Client: My target is a putative restriction endonuclease domain-containing protein from Myxococcota: MRALLRLPHRATYADYLAAEQGSEQRHEFLDGVIVSMAGGSDEHNAIGGRLGGLLFARLAGTCRYFTPDQRFWIPATGRGRYSDGSIICGRPEHPPHDGQATTNPVVVLEVLSPSREGDDEGDKRSDFQSQESLRAYVVIAQDQRLVRVYRRDERGDWLREAAVYRDGDAFELPTLTATLAVADIYEGILDAEGRSLLQRAP

My starting design is an 81-residue minibinder: GLELLSYKITDEYLFVNVRAGDRRILVAIPRSFLAKVYGVDSIDDFDSSVRPNPDNPEDIIVYQRRRSTGDEEDIFINALR

The predicted pose of the binder on its target:
């Protein structure tokens, strides 16, 4: 017997959690839609790894670095998000319905892929910026030596434009005891023209 | 267009991976919902399969084959819009 049905277009957060528990791949929960996250390129993953090491060596106070496996729940939108790395200071806070998600990042980092640049600086940035704890949103290019840092002003309001850092520049983050040089983030991964050093013949 | 990528069956869900443009989307279909649609207490006596709808590329078709009889039943599911 055949039956024609239209399923509700929207999943619940509970449906999303069930999907994440049983999955080899991470997903985001975006307005009732469960969206698969793409794997990273060699360059994406190498930049992320190097960034984690640089950050770990420079953490201040009670701050800790969390890998890309850390899920975030965004109270303002009800979305479930991941990042390419994050810093949480003090005790990680959890929503009651998702004990593996946190709500209080201080720094979130994104390594751009060419196909997702708009989201990483659009809705995803807006979601993380809605978190009262967030002090910086860091966007790292993978096809050039460029870092953009969105920060709050002295009143706690988000500055509209990111500060832009290139080769020769270094920048501060509130969670760190020392600056980060842009060149260190890309060392051994991109040349001065933004071409991959990982894809060259041995 | 929609492209069926894969599917997975758990105790509680039929999960269907589809590509919609530049995005990969996971459709979560509770097995209790499938049982209700087929008018049965449980779909454990069924083998589930998922195929694209040849007549409408924006749909997928969930097939249920009853193990005990070999009878095949289907529903058309618009999983994305």
């Amino acid at each position: 017997m055949r039956a024609l049905l239209r399923l509700p277009h929207r999943a619940t957060y509970a449906d999303y959690l069930a999907a994440e528990q049983g999955s080899e791949q991470r997903h985001e929960f975006l307005d009732g839609v469960i969206v698969s996250m793409a794997g990273g390129s060699d360059e994406h993953n190498a930049i992320g790894g190097r960034l984690g090491g640089l950050l770990f060596a420079r953490l201040a106070g009670t701050c800790r670095y969390f890998t890309p496996d850390q899920r975030f729940w965004i109270p303002a939108t009800g979305r479930g998000r991941y990042s390419d790395g994050s810093i949480i200071c003090g005790r990680p806070e959890h929503p009651p319905h998702d004990g593996q998600a946190t709500t209080n990042p201080v720094v979130v980092l994104e390594v751009l892929s060419p196909s997702r640049e708009g989201d990483d600086e659009g809705d995803k940035r807006s979601d993380f910026q809605s978190q009262e704890s967030l002090r910086a949103y860091v966007v790292i290019a993978q096809d050039q030596r460029l870092v953009r840092v969105y920060r709050r002003d002295e009143r706690g309001d988000w500055l509209r434009e990111a500060a832009v850092y290139r080769d020769g520049d270094a920048f501060e983050l509130p969670t760190l005891t020392a600056t980060l040089a842009v060149a260190d983030i890309y060392e051994g991964i991109l040349d001065a023209e933004g071409r991959s050093l990982l894809q060259r013949a041995p | 267009g929609l492209e069926l990528l894969s599917y997975k069956i758990t105790d509680e869900y039929l999960f269907v991976n589809v590509r919609a443009g530049d995005r990969r989307i996971l459709v979560a279909i509770p097995r209790s919902f499938l049982a209700k649609v087929y008018g049965v207490d449980s779909i454990d006596d069924f083998d589930s399969s998922v195929r694209p709808n040849p007549d409408n590329p924006e749909d997928i078709i969930v097939y249920q084959r009853r193990r005990s009889t070999g009878d095949e039943e289907d529903i058309f599911i618009n999983a994305l819009r």

How does it sit?

Consultant: Binder strand 3 pairs backbones with target Ile34 and Ser36, and strand 6 with target Ala3 and Leu5. Helix 1 covers target Leu5 and Leu7, while strand 2 meets the target helix carrying Asp15, Ala18 and Ala19. All structures and outcomes here are computed predictions, untested by experiment.

Client: What about changing binder arginine 24 to leucine and isoleucine 75 to methionine?

Consultant: Arg24, on strand 3, pairs backbones with target Ser36; Ile75, on strand 6, rests against target Leu5. Computed binding is essentially unchanged, so the start remains our template. Leu24 keeps the backbone bond, which probably needs no particular side chain, while Met75 only grazes the target.

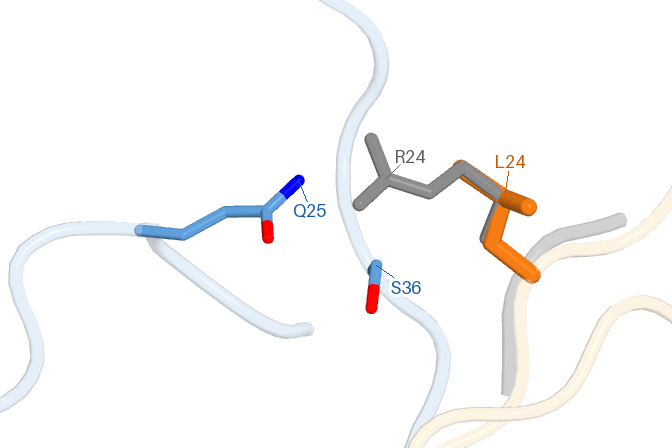
Arginine 24 to leucine near target Gln25 and Ser36, with the old side chain gray, the new orange and target residues blue. Dashes in these pictures mark polar contacts in a single prediction; only those that persist from model to model count as bonds in the text.

Client: And phenylalanine 33 to glutamate with tyrosine 38 to methionine?

Consultant: Both sit in helix 1, where Phe33 contacts target Leu7 and Tyr38 has no stable target partner. This mutant outperforms in silico and becomes the template. Glu33 lies against target Leu5, Met38 makes no lasting contact, and binder Phe76 loses target Leu4. These contacts don't explain the gain.

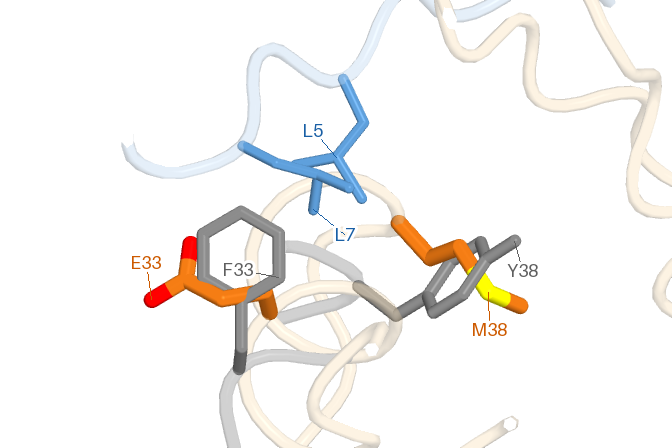
Phenylalanine 33 to glutamate and tyrosine 38 to methionine, with target Leu5 and Leu7.

Client: Isoleucine 29 to valine?

Consultant: Ile29, on strand 3, leans on target Leu7. The substitution is predicted to be harmless, and the template stays. Valine still reaches Leu7, so the extra carbon seems dispensable.

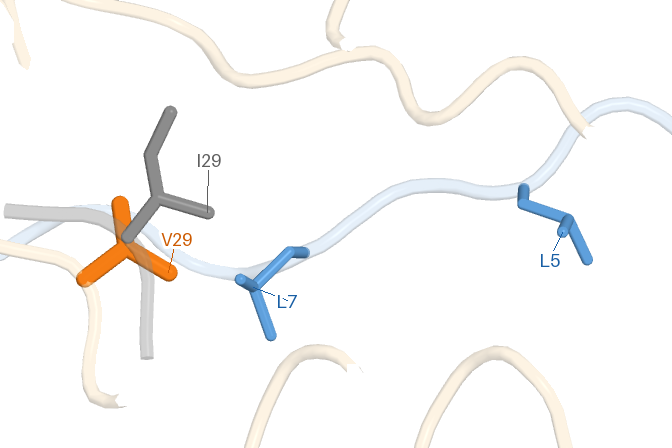
Isoleucine 29 to valine, beside target Leu5 and Leu7.

Client: How about arginine 23 to leucine with proline 30 to alanine?

Consultant: On strand 3, Arg23 forms a salt bridge with target Asp120, and Pro30 brushes target Leu7. The calculation shows no preference, so neither substitution is kept. Leu23 skims target Val35 and Ala30 has no steady contact. Rearranged packing around target Ala3 and Leu5 may offset the lost bridge.

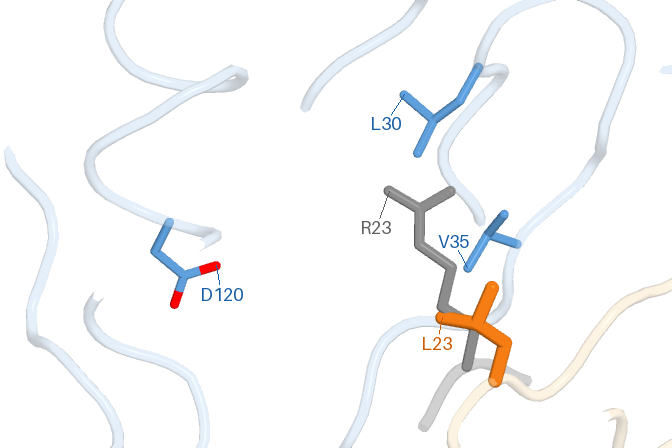
Arginine 23 to leucine, with target Leu30, Val35 and Asp120.

Client: Tyrosine 13 to leucine?

Consultant: Tyr13, on strand 2, hydrogen-bonds to target Asp15 and lies against it and Ala18. Computed binding drops sharply, so tyrosine stays. Leucine still touches Asp15 but loses the hydrogen bond and Ala18, both probably useful.

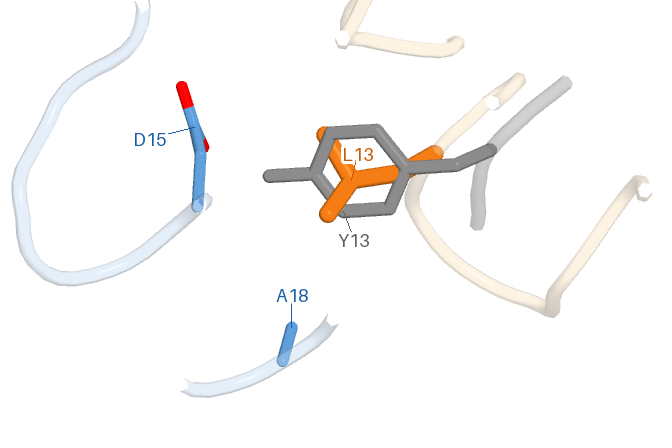
Tyrosine 13 to leucine, with target Asp15 and Ala18.

Client: Tyrosine 13 to phenylalanine?

Consultant: This removes just the hydroxyl that bonds to target Asp15. The mutant is predicted to bind more weakly and is set aside. Its ring still meets target Asp15 and Ala18, suggesting that the hydrogen bond matters and that ring packing limits the loss relative to leucine.

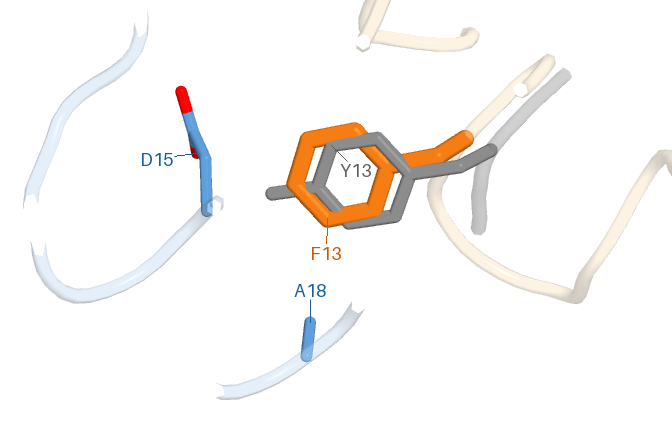
Tyrosine 13 to phenylalanine, with target Asp15 and Ala18.

Client: Tyrosine 13 to asparagine, together with arginine 24 to isoleucine?

Consultant: The old residues bond to target Asp15 and the Ser36 backbone, respectively. The pair underperforms in silico and is dropped. Ile24 keeps the backbone bond and adds packing against Ser36, but Asn13 hardly reaches target Asp15 and Ala18, and strand 6 loses some pairing. The missing tyrosine is the likelier cause, though it isn't isolated.

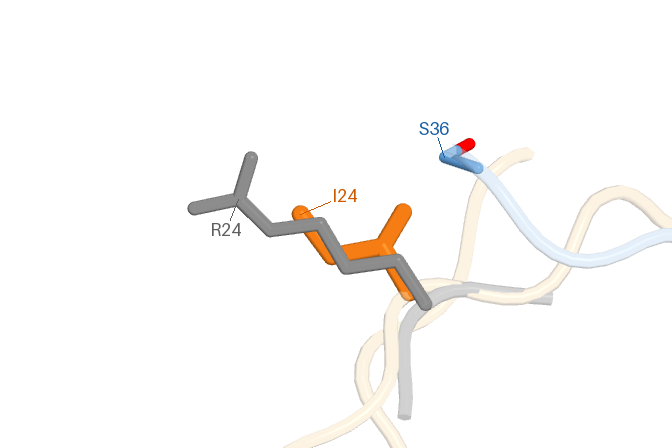
Arginine 24 to isoleucine, beside target Ser36.

Client: What about tyrosine 13 to tryptophan with leucine 26 to glutamine?

Consultant: Tyr13 holds target Asp15 and Ala18; Leu26, on strand 3, nestles against target His27 and Ile34, pairing backbones with the latter. The calculation strongly disfavors this mutant, so the template stands. No reliable binding arrangement emerges. Tryptophan may be too bulky, or glutamine too polar beside Ile34.

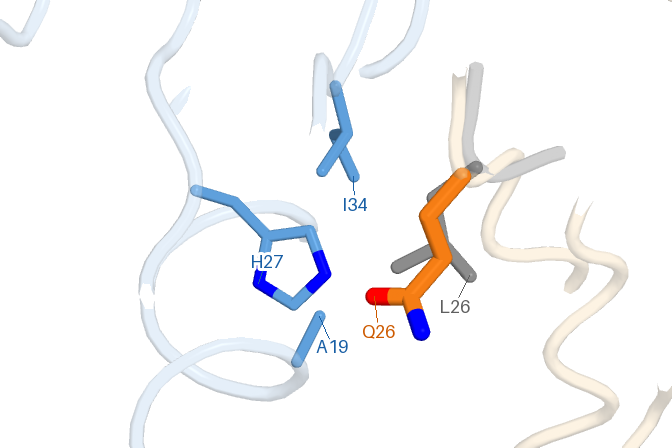
Leucine 26 to glutamine, with target Ala19, His27 and Ile34.

Client: Isoleucine 75 to valine with phenylalanine 76 to tyrosine?

Consultant: In the template's strand 6, Ile75 grazes target Ala3 and Leu5, while Phe76 pairs with their backbones and contacts target Arg2. Computed binding holds level, and neither is retained. Val75 meets Leu5; Tyr76 shifts to target Leu4 and Arg6. Binder Asp59 gains a salt bridge to Arg6, perhaps balancing lost backbone bonds to target Met1 and Ala3.

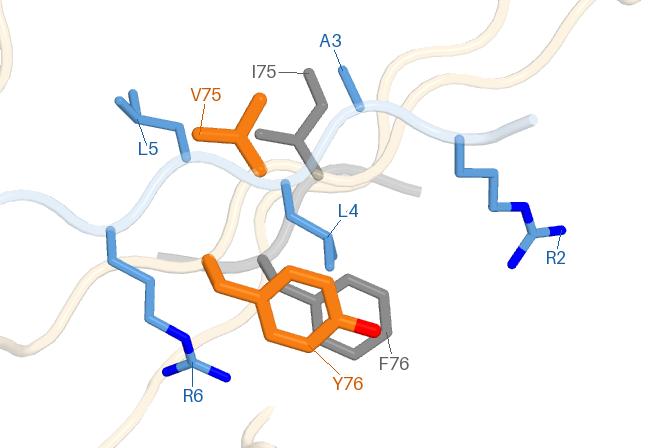
Isoleucine 75 to valine and phenylalanine 76 to tyrosine, along target Arg2 through Arg6.

Client: Lysine 8 to leucine with alanine 28 to isoleucine?

Consultant: Lys8, on strand 1, lightly touches target Gly22; Ala28, on strand 3, brushes target Leu7, Asp15 and Ile34. The pair is predicted to be very harmful and is discarded. The model cannot place this mutant reliably. Isoleucine may crowd a space suited to alanine, although losing Lys8 could contribute.

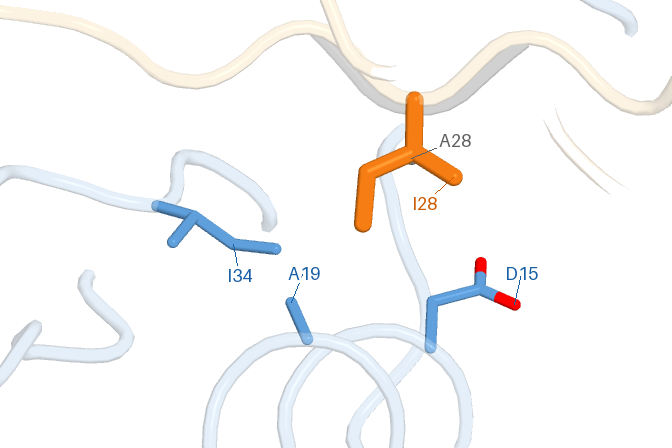
Alanine 28 to isoleucine, with target Asp15, Ala19 and Ile34.

Client: And arginine 24 to histidine with valine 27 to lysine?

Consultant: On strand 3, Arg24 pairs with target Ser36 and Val27 skims target Leu7. Computed binding goes up, making this the template. His24 keeps the backbone bond, and Lys27 grazes target His9. The binder shifts, its Phe76 trading target Arg2 for Leu4 and its Asp74 losing backbone bonds. The repositioning may help, but neither substitution can be credited alone.

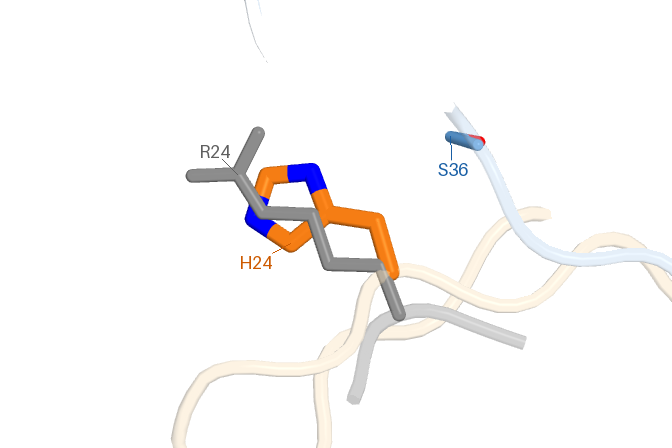
Arginine 24 to histidine, beside target Ser36.

Client: Glutamate 73 to tyrosine?

Consultant: Glu73, on strand 6, has only glancing contact with target Arg2 and Leu5. The mutant is predicted to bind more tightly and becomes the template. Tyr73 settles against target Ala3, while binder Met38 meets target Leu5 and binder Tyr63 meets target Arg2. The ring probably improves packing enough to outweigh binder Arg51 approaching the similarly charged Arg2.

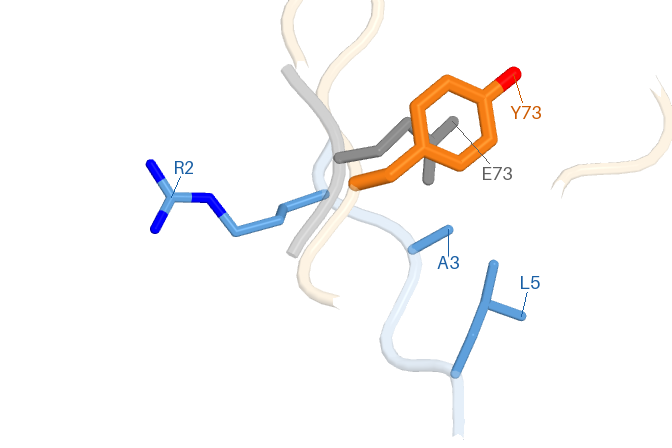
Glutamate 73 to tyrosine, with target Arg2, Ala3 and Leu5.

Client: Leucine 34 to phenylalanine?

Consultant: Leu34, in helix 1, just reaches target Leu7. The substitution is predicted to be neutral and isn't adopted. Phe34 and binder Ile75 now press against Leu7, which may already be adequately covered.

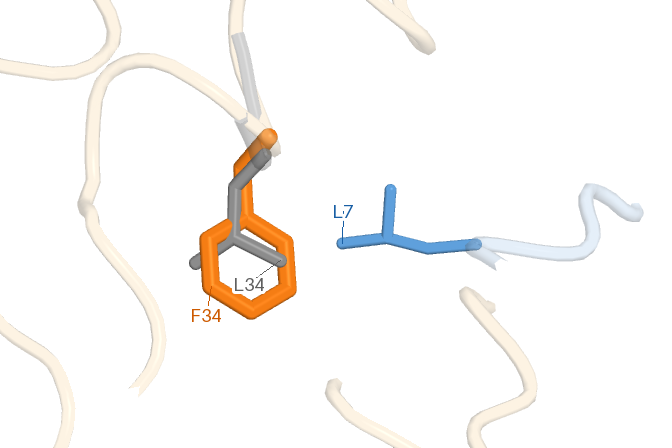
Leucine 34 to phenylalanine, beside target Leu7.

Client: Phenylalanine 15 to tryptophan?

Consultant: Phe15, on strand 2, rests on target Ala19. The mutant performs comparably in silico, leaving the template unchanged. Tryptophan also covers target Ala18, apparently adding little.

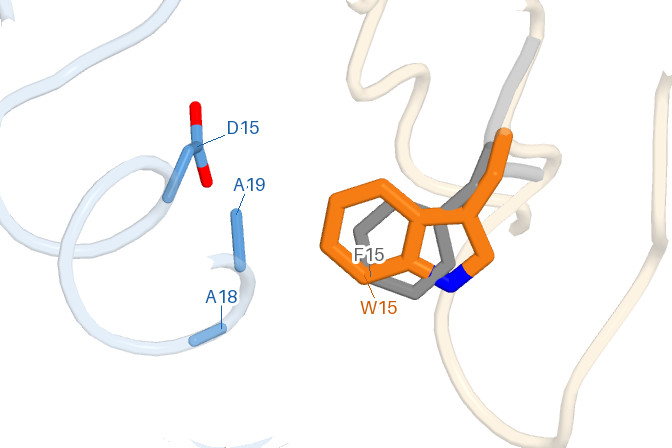
Phenylalanine 15 to tryptophan, with target Asp15, Ala18 and Ala19.

Client: Proline 30 to aspartate with aspartate 59 to glycine?

Consultant: In the template, Pro30 lies against target His9, and Asp59, on strand 5, forms a salt bridge with target Arg6. The pair is disfavored by the calculation and left out. Asp30 brings negative charge near target Asp15, and Gly59 loses the bridge; either could be responsible.

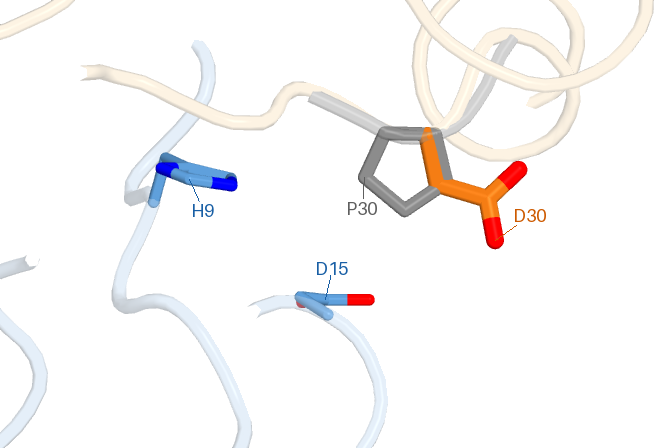
Proline 30 to aspartate, with target His9 and Asp15.

Client: Which design ranks highest overall?

Consultant: The one carrying Glu33, Met38, His24, Lys27 and Tyr73. It has a confidently modelled interface and is predicted to bind much more tightly than the start: GLELLSYKITDEYLFVNVRAGDRHILKAIPRSELAKVMGVDSIDDFDSSVRPNPDNPEDIIVYQRRRSTGDEYDIFINALR

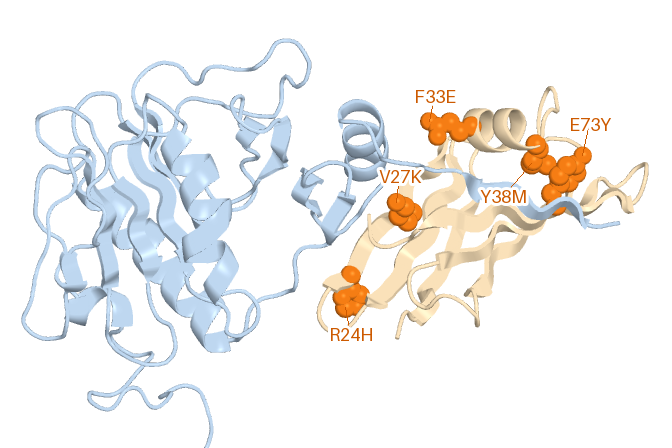
The final complex, with the target pale blue, the binder pale orange and side chains differing from the start as orange spheres.

Client: What does this target want from a binder?

Consultant: The predictions favor backbone pairing along both target segments: binder positions 24 and 26 with target Ser36 and Ile34, and positions 72, 74 and 76 with target Ala3, Leu5 and Leu7. Position 24 tolerates varied side chains.

They favor tyrosine at binder position 13, offering a ring and hydroxyl to target Asp15, an aromatic at 15 over target Ala19, and tyrosine at 73 against target Ala3. Hydrophobic binder residues Leu26, Val37, Met38, Ile75 and Ile77 cover target Ile34, Leu5 and Leu7, while the binder's acidic Glu72, Asp74 and Asp59 complement target Arg2 and Arg6.

Avoid replacing binder Tyr13. Paired substitutions also suggest avoiding polarity at 26, bulk at 28, negative charge at 30 and loss of the acid at 59. Larger side chains at 15 or 34 bring no computed gain.